Scientist: The target is a phage head-tail connector protein from Bacillaceae: MMSMSLEELKLRLKMAKDDTSQDEYLTLTLEDVLDYIKVDCNQEFEEGLPSAVKMAAAKIIRSLQENSNVASQSLGDMSKSFFEGATMKEAKNLYRPFVKPKGRFL

The starting design is an antibody Fv, numbered sequentially along each chain: VH: QVQLVQSGGGLVQPGGSLRVSCAASGFAFRISRMDWVRQAPGKGFEWVGRSKAEVDDYTTEYAASVRGRFTISRHTSEDLLYLELNTVKTEDTAVYFCAREPFFLSLRPGYGPIMYIWGQGTMVTVSS VL: DIQMTQSPSSVSASVGDRVIITCRASQGISNNLAWYQQKPGRAPRLLIYDASILRSGVPSRFSGRGSGTEFTLTINSLQPEDFATYYCQQGYSYPLTFGGGTKVEIK

The predicted pose of the binder on its target:
């Protein structure tokens, strides 16, 4: 169950609530980004997503949208630039307090 | 609601050819690896092959059971993924699914490929 | 090729029951194991990846455990929508391979 709604994401992206033109893309991208953050934080967020995690997800998605119009020679170059960019670092800093130590176990 | 929309399929005779298609949404399609997975009637799943993402020039890999007979390709301007089945055999009878791997998750070390989003499936029947 | 063996092949259960499904790999696959749910006539749906991590949007009554060669999917408090066939899949090496499936049926 996703704790950040598509409507909430649209608000953070400054999109109109009734603008459904990107709903499929945004839904799947949000799921992928949240899964990435969960793995990076080493936790499931069973009690709900912190506001900072929601902000981080929105920043990542906004940054990806802004880069999708750049003439790029390869996605490898784009992926490296994306993860090394200042915006991605800012997003990671937002959720960094929620990163849990990797435990072992079973 | 279905992010991967499949078409094509149908009845084909042994030794014949058939193409199935998978339509995907724009940018997510180009940055993601895509897989074909089949399910014979009443059976489990068999991985057929994959198309890597744009960064790897959409290069392909195949299961041994179909290598040399099937071809995976993409139509980049129309966001279409194709599976061409050539020299088909009765054991190729199955529902064929296209699937998209995640992009962000796939960037993490230790990522093992997963079928994140599935198309609805297309039935291919090989019968005389 | 890595063989994936699921057990049981089927289970009859009631709403509210706890269901445990086991998947065994023929060699070590680290935590590169995924679980899928498939309803008749439908495409599969990813539930769990990396053996234990819930995909965003999947209900928390699903959980996964294991590493190496032995893995389990647990459904706590079975719901009517959980009657389906479940498959494990290893993502450790190509070709990717799947378990034979476990059908969860209403009692």
């Amino acid at each position: 169950m996703m704790s950040m709604s598509l409507e909430e994401l649209k608000l953070r992206l400054k999109m109109a609530k009734d603008d459904t033109s990107q709903d499929e893309y945004l839904t799947l991208t949000l799921e992928d980004v949240l899964d990435y953050i969960k793995v990076d934080c080493n936790q499931e967020f069973e009690e709900g997503l912190p506001s900072a995690v929601k902000m981080a997800a929105a920043k990542i998605i906004r940054s990806l949208q802004e880069n999708s119009n750049v003439a790029s020679q390869s996605l490898g170059d784009m992926s490296k630039s994306f993860f090394e960019g200042a915006t991605m670092k800012e997003a990671k800093n937002l959720y960094r307090p929620f990163v849990k130590p990797k435990g072992r176990f079973l | 609601q279905v992010q991967l929309v499949q078409s094509g399929g149908g009845l084909v005779q042994p030794g014949g050819s058939l193409r199935v298609s998978c339509a995907a949404s724009g940018f997510a399609f180009r940055i993601s690896r895509m897989d074909w997975v089949r399910q014979a009637p009443g059976k489990g799943f068999e991985w057929v092959g994959r198309s890597k993402a744009e960064v790897d020039d959409y290069t392909t890999e195949y299961a041994a059971s179909v290598r040399g007979r099937f071809t995976i390709s993409r139509h980049t301007s129309e966001d279409l993924l194709y599976l061409e089945l050539n020299t088909v055999k009765t054991e190729d009878t199955a529902v064929y699914f296209c699937a998209r791997e995640p992009f962000f998750l796939s960037l993490r070390p230790g990522y093992g490929p997963i079928m994140y989003i599935w198309g609805q499936g297309t039935m291919v029947t090989v019968s005389s | 090729d890595i063989q994936m063996t699921q057990s049981p092949s089927s289970v009859s259960a009631s709403v509210g029951d706890r269901v445990i499904i086991t998947c065994r790999a023929s060699q070590g696959i680290s935590n590169n194991l995924a679980w899928y749910q498939q309803k008749p006539g439908r495409a599969p749906r990813l539930l769990i990846y990396d053996a234990s991590i819930l995909r965003s949007g999947v209900p928390s009554r699903f959980s996964g455990r294991g590493s190496g060669t032995e893995f389990t999917l647990t459904i706590n408090s079975l719901q009517p929508e959980d009657f389906a066939t479940y498959y494990c899949q290893q993502g450790y090496s190509y070709p990717l391979t799947f378990g034979g499936g476990t059908k969860v049926e209403i009692k």

How does it sit?

Colleague: Heavy-chain CDR-H3 lies against a target helix, with the backbone of residues 103 to 105 hydrogen bonding to the target's Asp32. Light-chain CDR-L2 meets the target from Glu31 to Glu44, while CDR-H1 and CDR-H2 reach its Leu75. All structures and binding effects here are computed, and none has been checked by experiment.

Scientist: What comes of heavy-chain Phe104 to Ile, in CDR-H3, together with light-chain Asp50 to Glu, in CDR-L2?

Colleague: The pair ranks better and becomes the best design so far. Ile104 keeps the backbone bond to the target's Asp32 and still packs against Val33, Tyr36, Leu64 and Phe83, though it gives up Ile60 and Phe82. Light-chain Glu50 grazes the target's Val39, where Asp made no steady contact. A smaller hydrophobic side chain seems sufficient at 104, but neither substitution can be credited alone.

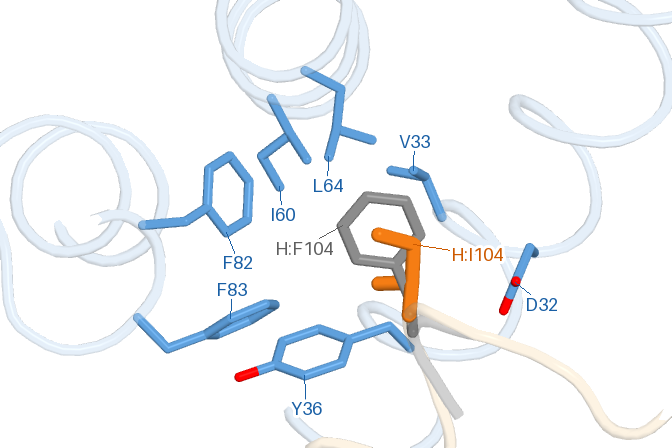
Heavy-chain Phe104 to Ile near target Asp32, Val33, Tyr36, Leu64 and Phe83, with the old side chain gray, the new one orange and target residues blue. In every panel, a dashed line is a polar contact in that particular model; the discussion ignores those that don't recur across predictions.

Scientist: And light-chain Ile53 to Tyr, in CDR-L2?

Colleague: It is expected to enhance affinity, so it carries forward too. Ile only brushed the target's Glu44. Tyr packs against Lys38 and Val39 and hydrogen bonds to Asn42. Its ring plausibly covers the nonpolar surface at the helix's end while its hydroxyl suits the polar loop beyond.

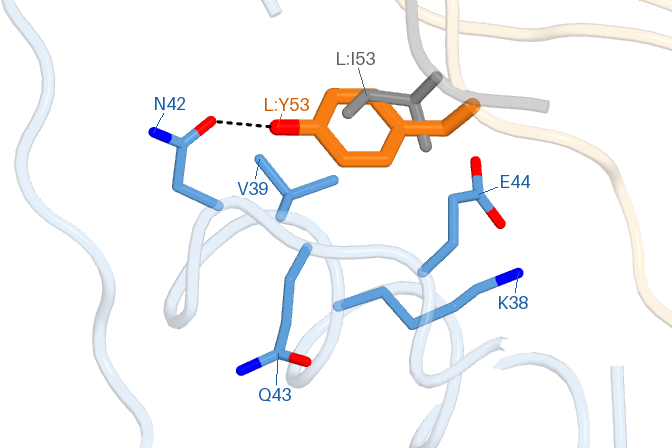
Light-chain Ile53 to Tyr beside target Lys38, Val39, Asn42 and Glu44.

Scientist: What about light-chain Tyr53 to Thr?

Colleague: That ranks far worse, and Tyr stays. Thr still touches the target's Val39 but loses Lys38 and the bond to Asn42. It has a hydroxyl, but probably on too short a side chain to reach.

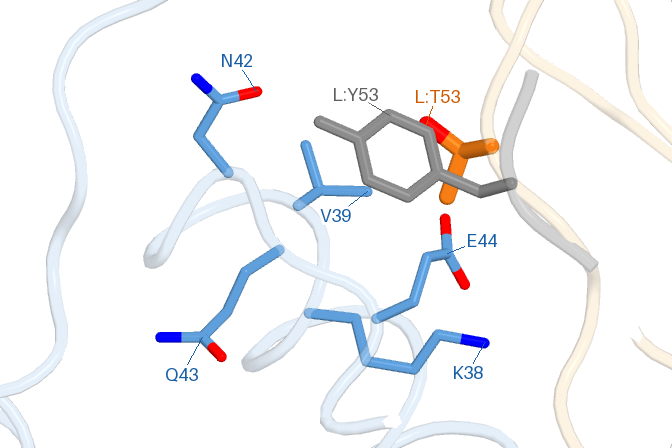
Light-chain Tyr53 to Thr beside target Lys38, Val39 and Asn42.

Scientist: How does heavy-chain Tyr116 to Asp, in CDR-H3, fare?

Colleague: It is expected to be a much weaker binder and is dropped. Tyr packed on the target's Asp32 and hydrogen bonded to Asp35 and the backbone of Glu31 and Asp32. Asp makes no steady contact, and its charge is probably unwelcome near those acids. A new salt bridge from light-chain Arg55 to the target's Asp35 does not compensate.

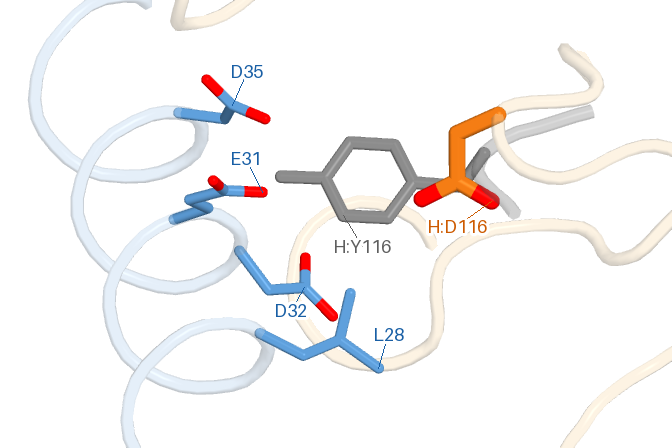
Heavy-chain Tyr116 to Asp near target Glu31, Asp32 and Asp35.

Scientist: And heavy-chain Arg108 to Tyr, in the same loop?

Colleague: It underperforms badly in silico, so Arg remains. Arg lay along the target's Tyr36 and Val39 and formed a salt bridge with Asp40, despite the like charge of Lys102 nearby. The Tyr design cannot be placed reliably, leaving its contacts unknown. Losing the charge pairing is a plausible cause.

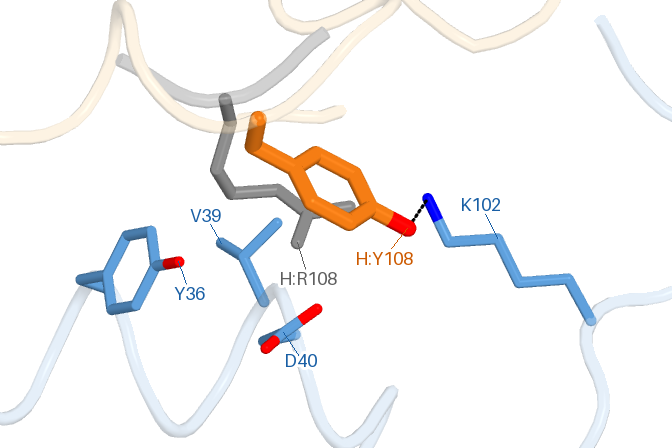
Heavy-chain Arg108 to Tyr with target Tyr36, Val39, Asp40 and Lys102.

Scientist: What does light-chain Tyr53 to Lys do?

Colleague: It is expected to reduce affinity sharply and is set aside. No dependable binding arrangement emerges. I would infer that a flexible chain replaces the ring's packing on the target's Lys38 and Val39 poorly, and its positive charge may also be repelled by Lys38.

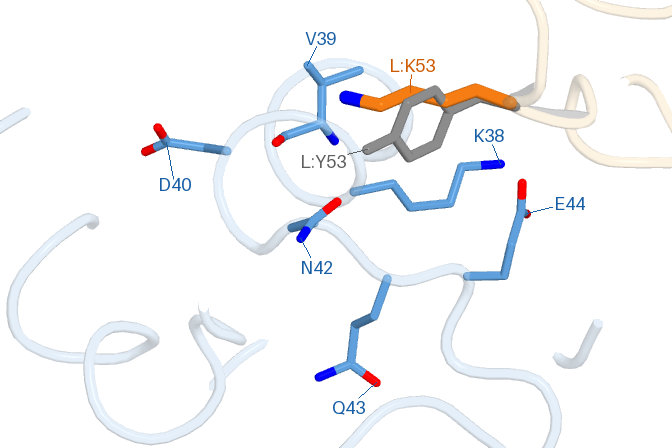
Light-chain Tyr53 to Lys, laid onto the earlier design's pose, near target Lys38, Val39 and Asn42.

Scientist: How about heavy-chain Arg30 to Ser, in CDR-H1?

Colleague: This outperforms the best design so far in silico and takes its place. Arg hydrogen bonded to the target's Ser72 and packed on Leu75, whereas Ser only skims Leu75. Elsewhere, heavy-chain Gln3 replaces Val2 against the target's Leu28. These contacts do not explain the improvement.

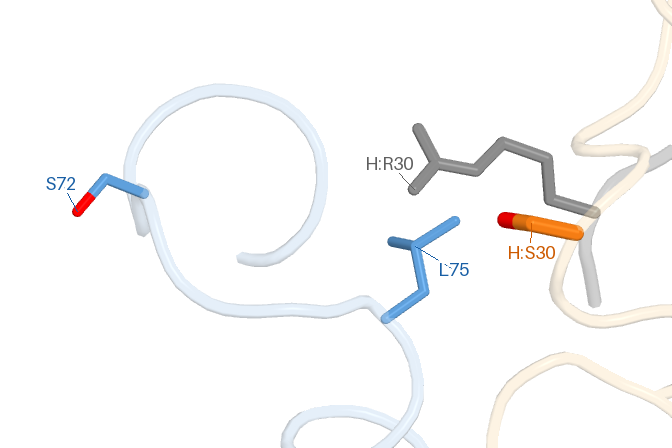
Heavy-chain Arg30 to Ser near target Ser72 and Leu75.

Scientist: What happens with heavy-chain Phe27 to Leu, in CDR-H1, plus heavy-chain Arg108 to Ala?

Colleague: Together they are expected to hurt greatly, and neither is kept. Leu27 packs on the target's Gln22 and Tyr25, where Phe only grazed Tyr25. Ala108 touches Tyr36 and Phe83 but loses Val39 and the Asp40 salt bridge. The antibody also shifts, and heavy-chain Ile31 leaves the target's Leu75. The lost salt bridge would fit the Tyr108 result, though Leu27 may share responsibility.

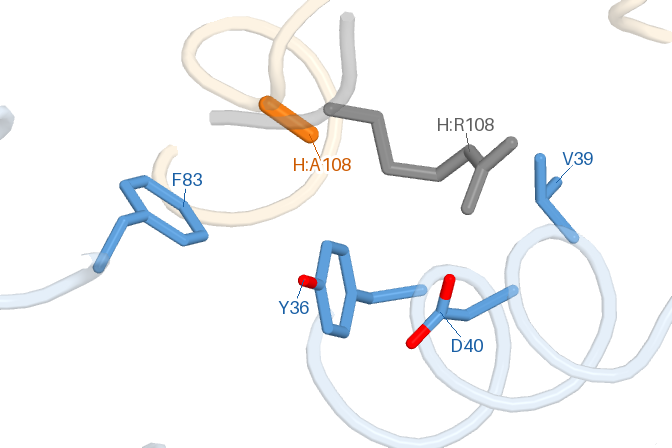
Heavy-chain Arg108 to Ala with target Tyr36, Val39, Asp40 and Phe83.

Scientist: And light-chain Tyr53 to Val?

Colleague: Val ranks far worse, so Tyr is retained. In the best design so far, Tyr packs on the target's Lys38, Val39, Asn42 and Gln43 and hydrogen bonds to Asn42. Val reaches only Val39. Alongside Ile, Thr and Lys, this suggests the site favors a broad ring with a polar tip.

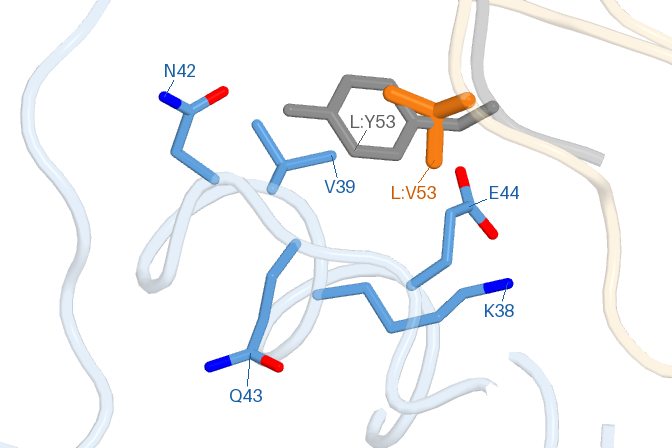
Light-chain Tyr53 to Val beside target Lys38, Val39, Asn42 and Gln43.

Scientist: What about its neighbor, light-chain Leu54 to Lys?

Colleague: The ranking is essentially unchanged, and Leu stays. Both residues hydrogen bond through their backbone to the target's Lys38 and Glu44. Lys adds a salt bridge to Glu46, but such a pair may gain little if water competes for both charges.

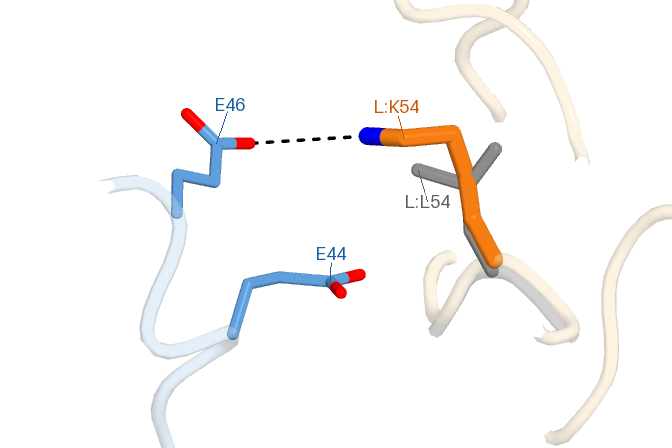
Light-chain Leu54 to Lys near target Glu44 and Glu46.

Scientist: And light-chain Ser56 to Asn, further along CDR-L2?

Colleague: It performs about the same in silico and is not adopted. Asn keeps Ser's packing on the target's Glu31 and adds a hydrogen bond to the backbone of Met2. That chain end may be too mobile to offer much.

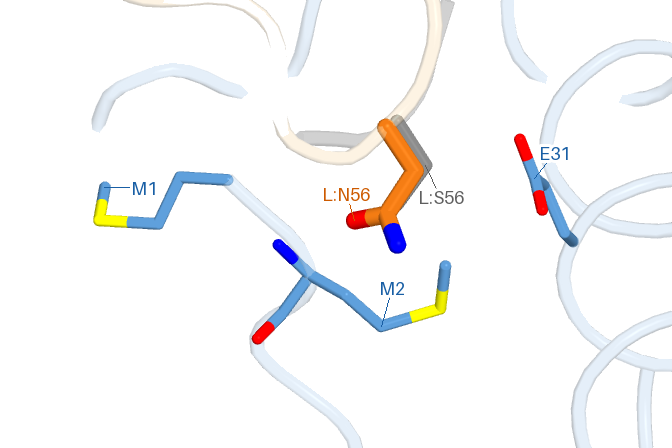
Light-chain Ser56 to Asn near target Met2 and Glu31.

Scientist: How does heavy-chain Pro102 to Asp, in CDR-H3, turn out?

Colleague: It is expected to be a far weaker binder, so Pro remains. Pro had only a glancing contact with the target's Asp32, and the variant has no trustworthy placement. Pro may shape the loop for the backbone bonds that follow it, while Asp would bring negative charge close to Asp32.

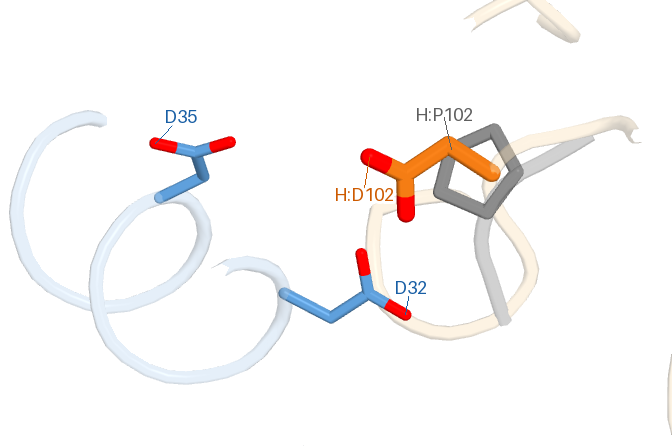
Heavy-chain Pro102 to Asp near target Asp32 and Asp35.

Scientist: What about heavy-chain Leu105 to Lys, in that loop?

Colleague: The substitution is expected to hurt severely and is discarded. Leu bonded through its backbone to the target's Asp32 and packed on Asp35. Although Lys might seem suited to those acids, the complex becomes too uncertain to read contacts from. Leu's branched, nonpolar shape may matter more than charge.

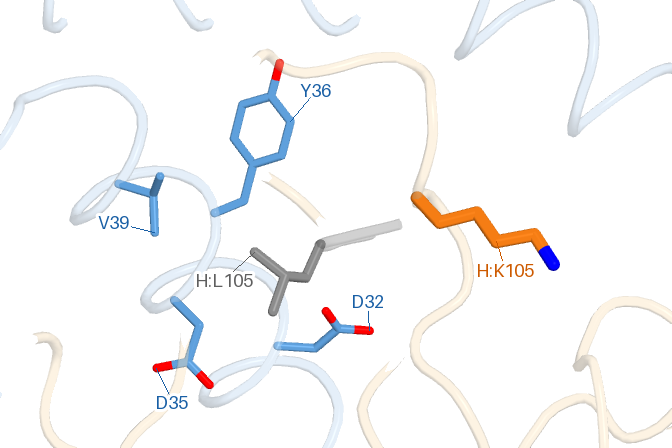
Heavy-chain Leu105 to Lys, laid onto the earlier design's pose, near target Asp32 and Asp35.

Scientist: And heavy-chain Leu105 to Gln?

Colleague: Gln also ranks far worse, leaving Leu in place, and again the binding arrangement is unresolved. Since Gln is neutral, charge alone cannot explain both results. Leu's hydrophobic packing probably steadies the loop against the target's helix.

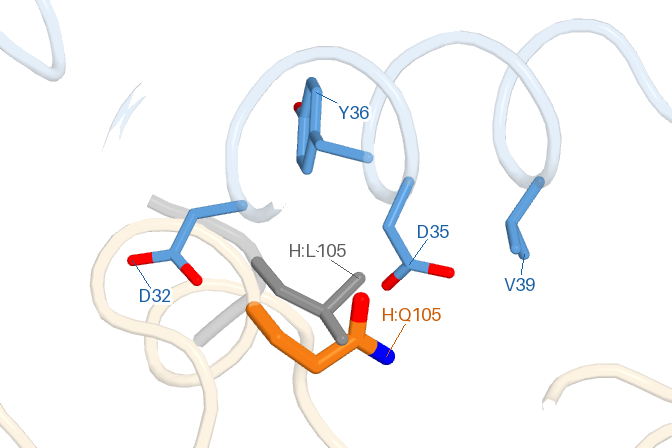
Heavy-chain Leu105 to Gln near target Asp32, Asp35, Tyr36 and Val39.

Scientist: Which design is best overall?

Colleague: The one combining heavy-chain Arg30 to Ser and Phe104 to Ile with light-chain Asp50 to Glu and Ile53 to Tyr. It ranks far better than the start, and its interface is predicted with confidence.

Its sequence is: VH: QVQLVQSGGGLVQPGGSLRVSCAASGFAFSISRMDWVRQAPGKGFEWVGRSKAEVDDYTTEYAASVRGRFTISRHTSEDLLYLELNTVKTEDTAVYFCAREPFILSLRPGYGPIMYIWGQGTMVTVSS VL: DIQMTQSPSSVSASVGDRVIITCRASQGISNNLAWYQQKPGRAPRLLIYEASYLRSGVPSRFSGRGSGTEFTLTINSLQPEDFATYYCQQGYSYPLTFGGGTKVEIK

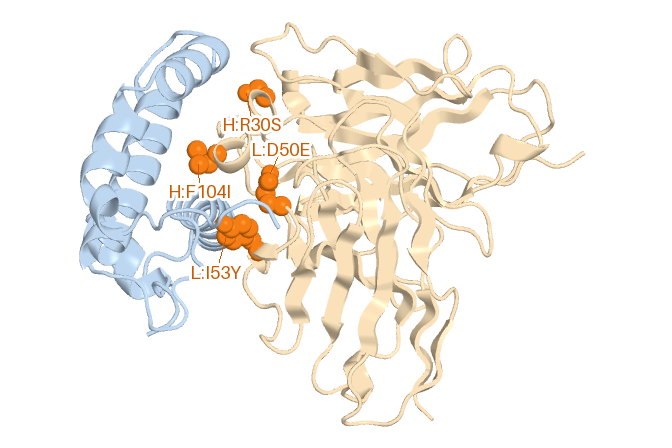
The whole final complex, with the target pale blue, the binder pale orange and side chains that differ from the start as orange spheres.

Scientist: So what does this target want from a binder?

Colleague: The predictions favor a binder that follows its helix from Glu31 to Asp40 and reaches the loop beyond. On the heavy chain, that means backbone bonds from residues 103 to 105 to the target's Asp32, with Pro at 102 and hydrophobic side chains such as Ile104 and Leu105. It also means Arg108 paired with the target's Asp40, Tyr116 against its Asp32 and Asp35, and Ser rather than Arg at 30.

On the light chain, they favor Tyr53 spanning the target's Lys38, Val39 and Asn42, while extra polar contacts at 54 and 56 bring no clear gain. They argue against short side chains or Lys at light-chain 53 and, on the heavy chain, against Asp at 102 or 116, polar replacements for Leu105, and giving up Arg108.